Side-chain substitutions in a minibinder against FimD

Our target is FimD, the outer membrane usher protein that assembles type 1 pili in Gammaproteobacteria. We are looking at a small portion of it, and at a site made mostly of beta strands, with a few residues contributed by loops.

Here is the target sequence: MRAIITVKRGDRPVPFGSVVREVQSGVTSMAGDDGQIYLSGLPLKGNLLIQWGDGKGSQCRANYSLPEESLKQAVVMATATCS

And here is the starting design, a helical minibinder of 71 residues: NIFLRALAGIERLAAIPGADMWEVTQRFLRLYQAFLRSVAENGPGPDDGRIVERLKALFNYVVREVLRRKQ

The predicted pose of the binder on its target:
């Protein structure tokens, strides 16, 4: 599954250049402007670890869960909250 | 500057019609991580602003191209 997931911390997008890893699959990508993350090879539901530094204040986690109908789309658009 | 040359290579790959944007993303991530490691080890260099600006432009292009192909 290919997706663009927009991720925010409260009102703010995650920083550009944040390193993104989906925990189960090990898929790794990066956040672009406005917190948009392009990911390929994702499961329908999973957990993103998003890091822009070394400490706890420089990372957050976002869960996502997408319906099976998402598999019919070439690219899925979704949003998630990172905390 | 080796990061500017490597970045130019990825930019050319991304410009090929039908280019695999996931492959572009993975090459981009490797370059970006190498750049950050270099800055951590060697301190900031005079080209860093230009490198960051072009990295942002390239990744934004990747996202726009993925969206364009969605249809």
């Amino acid at each position: 599954m290919r997706a663009i997931i927009t991720v925010k911390r409260g009102d703010r997008p995650v920083p550009f250049g944040s390193v993104v890893r989906e925990v189960q699959s090990g898929v790794t990508s990066m956040a672009g402007d406005d917190g948009q993350i392009y990911l390929s090879g994702l499961p329908l539901k999973g957990n993103l670890l998003i890091q822009w530094g070394d400490g706890k204040g420089s990372q957050c986690r976002a869960n996502y869960s997408l319906p099976e109908e998402s598999l019919k789309q070439a690219v899925v658009m979704a949003t998630a909250t990172c905390s | 500057n080796i990061f500017l040359r490597a970045l130019a290579g990825i930019e050319r790959l991304a410009a090929i019609p039908g280019a695999d944007m996931w492959e572009v993303t993975q090459r981009f991530l490797r370059l970006y991580q190498a750049f950050l490691r270099s800055v951590a080890e060697n301190g900031p260099g005079p080209d860093d602003g230009r490198i960051v600006e072009r990295l942002k432009a390239l990744f934004n292009y990747v996202v726009r191209e993925v969206l364009r192909r969605k249809q």

On the target, the site takes in the strand residues from Val27 to Asp33, along with Arg2, Ile4, Gly17, Val19, Gln36, Tyr38, Leu39, Ser40 and Met77. The loops supply Phe16, Ala74 and Val75. All the structures and binding effects here come from computation, and it would take experiments to confirm them. We compare each mutant with the parent sequence, meaning the best design up to that point.

1. We begin in the binder's third helix with Asn60Asp, and predicted affinity falls. The substitution puts a negative charge where a neutral amide was. Neither the starting design nor this mutant can be placed reliably on the target, so we have no contacts to explain the result. The starting design remains the parent sequence.

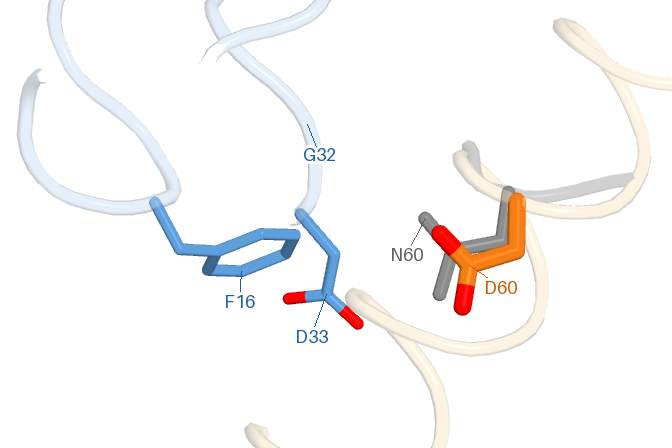
Asn60Asp is shown near target Phe16, Gly32 and Asp33, with the old side chain in gray, the new one in orange and the target's residues in blue. Throughout, dashed lines are the polar contacts of just the one model drawn; a bond that most other predictions lack is treated as absent in the text.

2. Leu55Pro, in the same helix, gives a poorer predicted binder. Again, neither version has a trustworthy position on the target. Proline lacks the backbone NH that helical hydrogen bonding needs, so a disturbed helix is a reasonable guess. We keep the leucine.

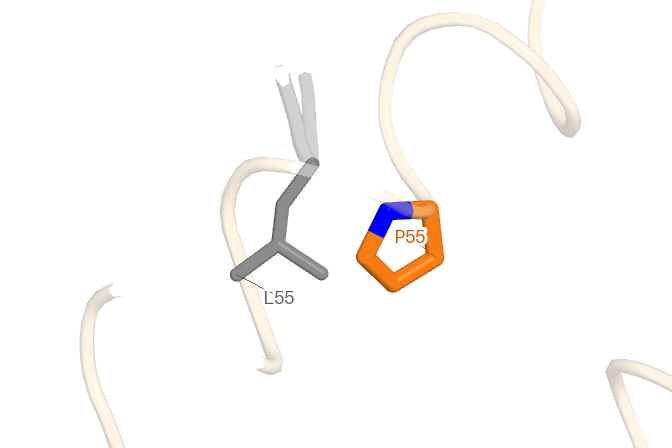
Leu55Pro is shown with no target residue near enough to be drawn.

3. Near the end of the third helix, Lys70Tyr is predicted to stabilize the complex. With lysine the binding arrangement is uncertain, but now the binder has a credible placement, with its tyrosine against target Arg2, Ala74 and Val75. An aromatic ring can cover small nonpolar side chains and lie alongside an arginine, whose charge might repel a lysine. This mutant becomes the parent sequence.

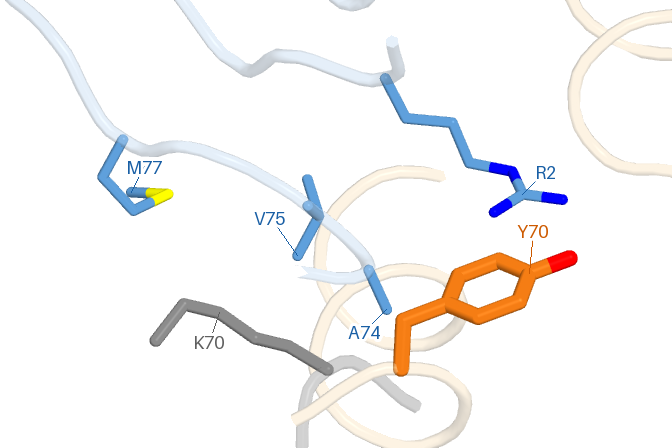
Lys70Tyr is shown with target Arg2, Ala74, Val75 and Met77.

4. With Val63Ile, also in the third helix, predicted affinity rises. The valine only grazes target Ile4 and Gln36, whereas the isoleucine rests firmly against both. Isoleucine keeps valine's branched, nonpolar character and adds one carbon, which probably closes a small gap at the interface. We carry it forward alongside Tyr70.

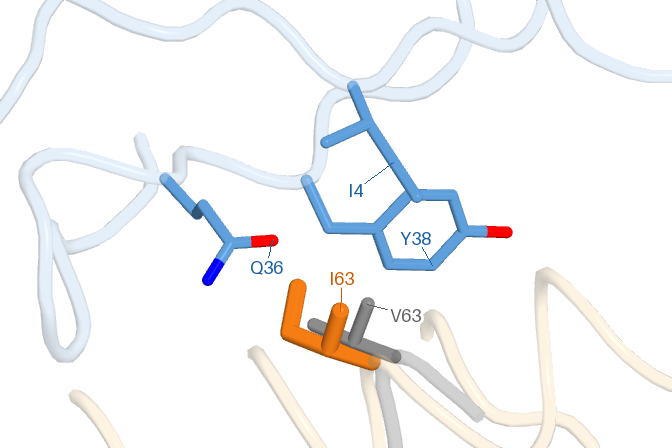
Val63Ile appears beside target Ile4, Gln36 and Tyr38.

5. One residue earlier, Val62Trp makes a much poorer predicted binder. The valine has only a glancing contact with target Tyr38, and with tryptophan the binder no longer has a dependable placement at all. The likely trouble is that the large indole ring does not fit, so a light contact need not mean there is room to grow. Val62 stays.

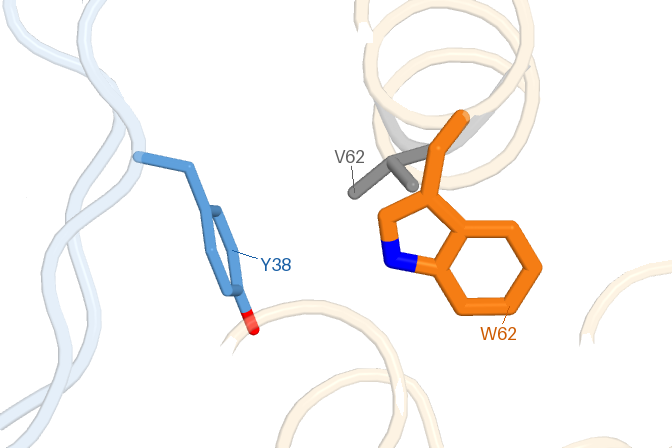
Val62Trp is drawn next to target Tyr38.

6. Moving to the second helix, Leu29Phe leaves predicted affinity essentially unchanged. The leucine lies across target Thr28, Ser29 and Met30. Phenylalanine keeps those contacts and also reaches target Val19, but elsewhere binder Phe59 loses touch with target Met30. The gain and the loss may cancel, and the parent sequence keeps its leucine.

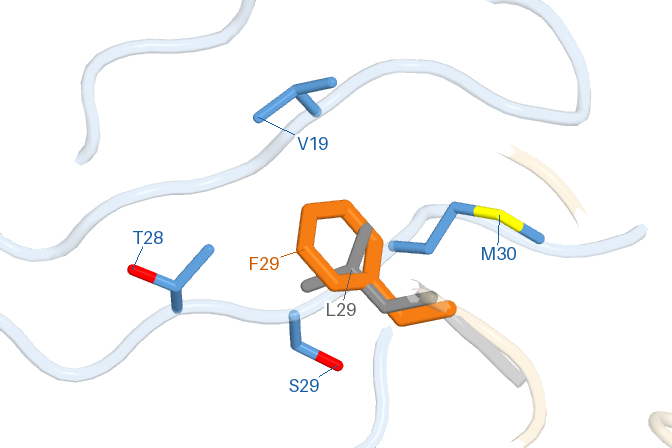
Leu29Phe is shown with target Val19, Thr28, Ser29 and Met30.

7. Trp22His, earlier in the second helix, is predicted to destabilize the complex. The tryptophan spreads over target Val27, Ser29, Tyr38, Leu39 and Ser40, and of these the histidine retains only Ser40. Its smaller, more polar ring apparently cannot cover this broad stretch of strand surface. We stay with tryptophan.

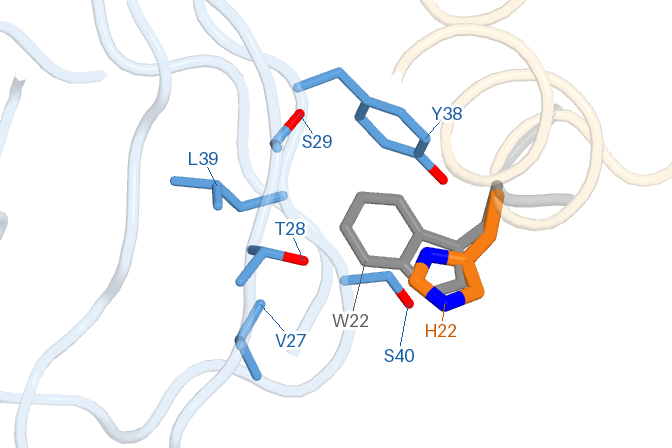
Trp22His appears among target Val27, Thr28, Ser29, Tyr38, Leu39 and Ser40.

8. Next in the second helix comes Gln33Trp, and predicted affinity falls sharply. Both side chains contact target Val19, so the extra bulk finds no new partner. Elsewhere, binder Tyr32 loses its contact with target Gly17, while binder Asn60 gains a hydrogen bond to the backbone of target Asp33. The tryptophan may shift how the binder sits, though these changes hardly explain so large an effect. It is not kept.

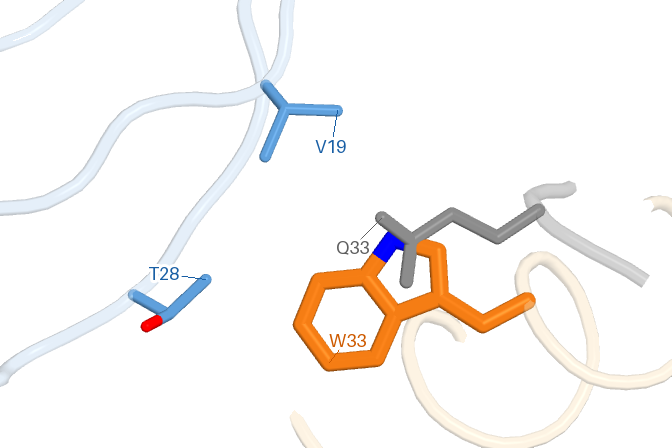
Gln33Trp is drawn with target Val19 and Thr28.

9. Next door, the Tyr32Ile mutant is a poorer predicted binder. Tyrosine touches target Gly17 and Met30, while isoleucine reaches only Met30. Glycine has no side chain and leaves a flat patch of exposed backbone, which a ring probably covers better than a short, branched group can. The parent sequence is unchanged.

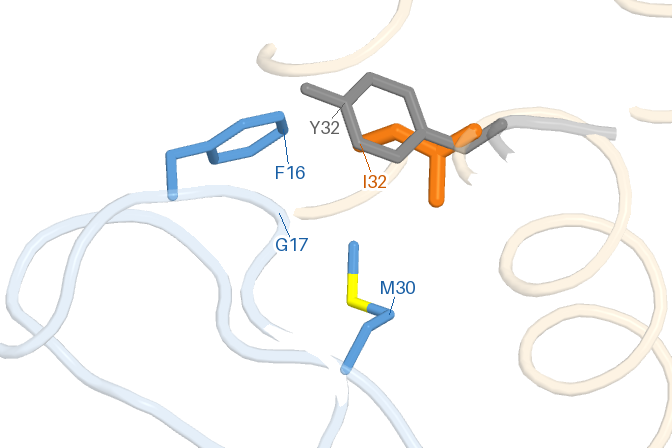
Tyr32Ile is shown near target Phe16, Gly17 and Met30.

10. At the same position we try Tyr32Val, and predicted affinity again falls relative to the parent sequence. Like isoleucine, valine holds on to target Met30 and gives up Gly17. Together these mutants suggest that being hydrophobic is not enough here, and that tyrosine's shape matters. Tyr32 remains.

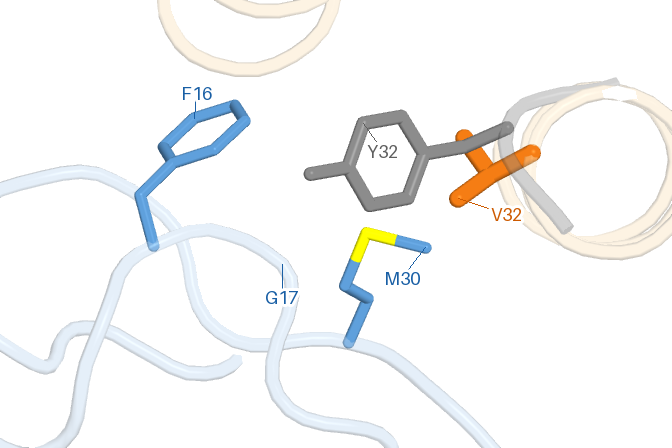
Tyr32Val appears beside target Phe16, Gly17 and Met30.

11. Back in the third helix, Phe59His gives a much better predicted binder. Phenylalanine sits against target Phe16, Met30, Ala31 and Gly32. Histidine keeps the contacts with Ala31 and Gly32 and forms a hydrogen bond to the backbone of Met30. Meanwhile, binder Lys56 comes against target Asp33, and binder Asn60 loses its hydrogen bond to that residue. A plausible reading is that this compact ring satisfies a polar backbone group while still fitting closely against the strand. His59 joins the parent sequence.

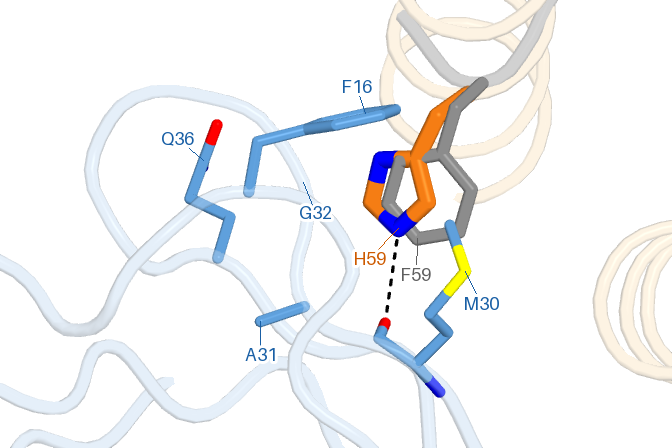
Phe59His is shown with target Phe16, Met30, Ala31, Gly32 and Gln36.

12. Further along that helix, Val66Ala is predicted to destabilize the complex severely. The valine nestles among target Ile4, Tyr38 and Val75, whereas alanine touches only Tyr38. Removing two methyl groups probably leaves a hollow in a hydrophobic cluster where the target's strands meet a loop. We retain the valine.

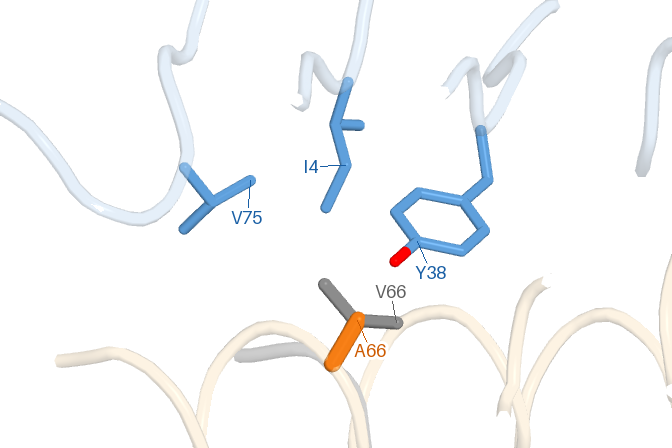
Val66Ala is drawn among target Ile4, Tyr38 and Val75.

13. We return to the end of the third helix with Tyr70Trp, and predicted affinity falls steeply. Tryptophan still contacts target Ala74 and Val75, and adds a hydrogen bond to the Val75 backbone, but it loses Arg2. Elsewhere, binder Gln33 picks up a contact with target Val19, and binder Asn60 a hydrogen bond to target Asp33. Tyrosine's fit against the arginine may be worth more than all these additions, although the contacts alone do not establish that. Tyr70 stays.

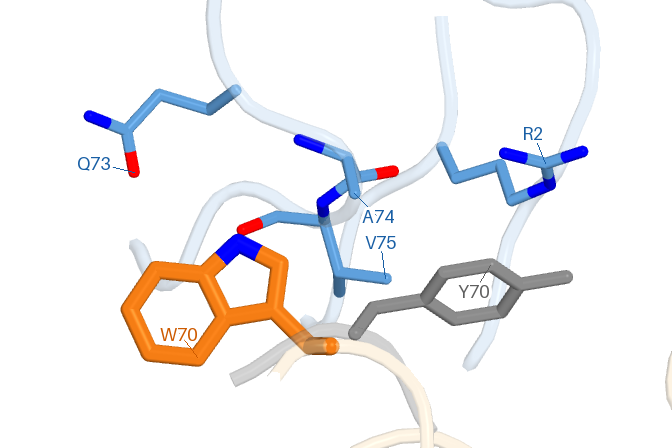
Tyr70Trp appears with target Arg2, Gln73, Ala74 and Val75.

14. In the second helix, Tyr32Met yields a poorer predicted binder. In the current parent sequence the tyrosine contacts target Phe16, Gly17 and Met30, and methionine does the same. The differences lie elsewhere: binder His59 loses its hydrogen bond to the target's Met30 backbone, while binder Asn60 gains one to target Asp33. So reaching Gly17 is not sufficient. What methionine, isoleucine and valine all lack is tyrosine's rigid, hydroxyl-bearing ring, which may help seat the binder, and we keep it.

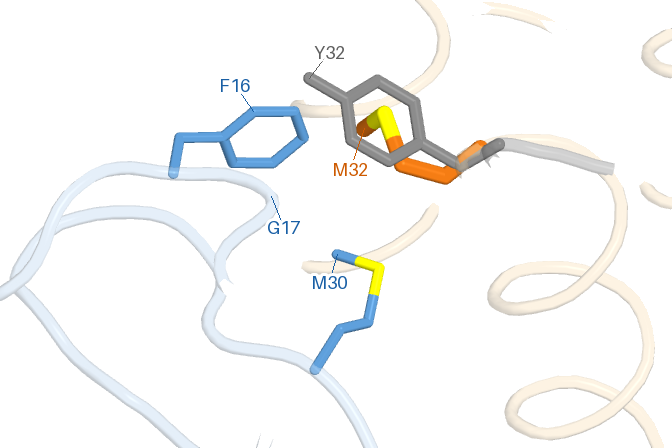
Tyr32Met is shown beside target Phe16, Gly17 and Met30.

15. With Phe28Met, also in the second helix, predicted affinity rises. The old and new side chains both lie against target Met30, but now binder His59 also makes close contact with that residue, in addition to its hydrogen bond. The flexible methionine may leave room for the histidine to settle in where the stiff phenyl ring does not. We take Met28 into the parent sequence.

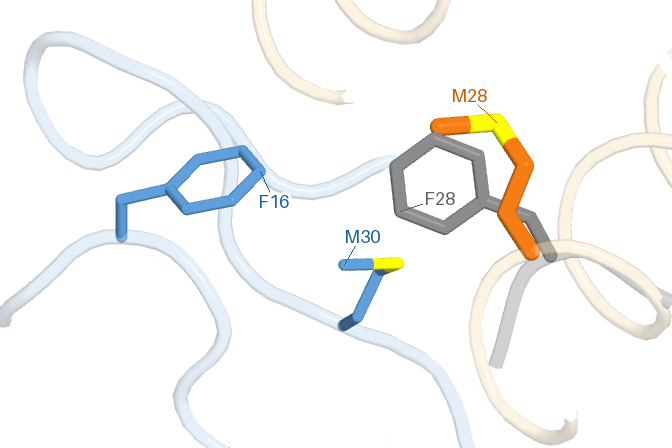
Phe28Met is drawn with target Phe16 and Met30.

16. His59Arg, in the third helix, is predicted to destabilize the complex greatly. Arginine preserves the hydrogen bond to the target's Met30 backbone, but trades histidine's close fit against target Met30 and Gly32 for a contact with Phe16. Binder Val66 also parts from target Ile4. The hydrogen bond alone therefore seems insufficient, and the long, charged side chain may push the helix out of position. We keep histidine.

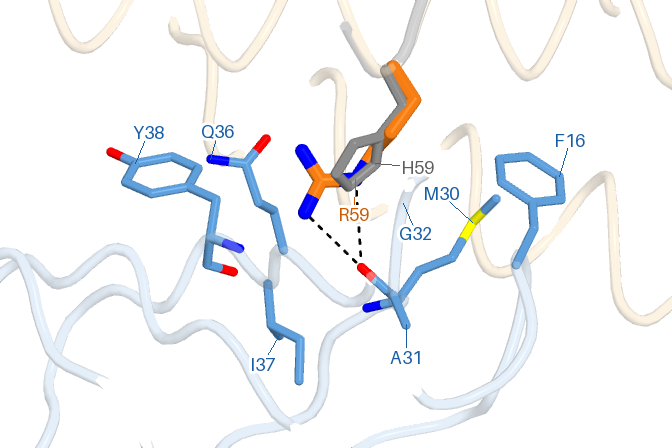
His59Arg appears among target Phe16, Met30, Ala31, Gly32, Gln36, Ile37 and Tyr38.

The best design in the series is thus mutant 15, which differs from the start by Phe28Met/Phe59His/Val63Ile/Lys70Tyr. It is a far better predicted binder than the starting design, and its interface is modelled with confidence.

Here is its sequence: NIFLRALAGIERLAAIPGADMWEVTQRMLRLYQAFLRSVAENGPGPDDGRIVERLKALHNYVIREVLRRYQ

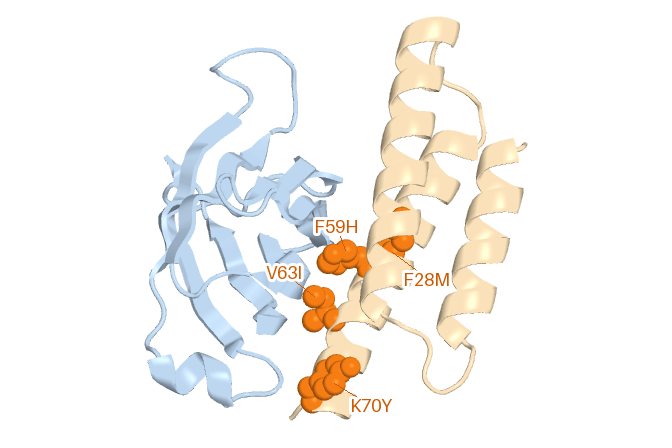
The whole final complex is shown with the target in pale blue, the binder in pale orange and the side chains of Phe28Met/Phe59His/Val63Ile/Lys70Tyr as orange spheres.

So what does this target want from a binder? Around target Met30, the predictions favor a histidine at binder position 59, which combines a backbone hydrogen bond with a compact fit, and a flexible methionine at 28. Along the second helix, they favor a broad tryptophan at 22 to cover the strands and a tyrosine at 32 over target Phe16, Gly17 and Met30, while leucine and phenylalanine serve about equally at 29. Along the third helix, they favor branched hydrophobic side chains against target Ile4, namely isoleucine at 63 and valine at 66, followed by a tyrosine at 70 that meets target Arg2 and the nearby loop.

The predictions argue against shrinking binder positions 22 or 66, replacing the ring at 32 with an aliphatic chain, and placing proline at 55, arginine at 59 or aspartate at 60. They also disfavor tryptophan at 33, 62 and 70, even where it comes with new hydrogen bonds. On this surface, they favor side chains whose size and shape match the patch beneath them.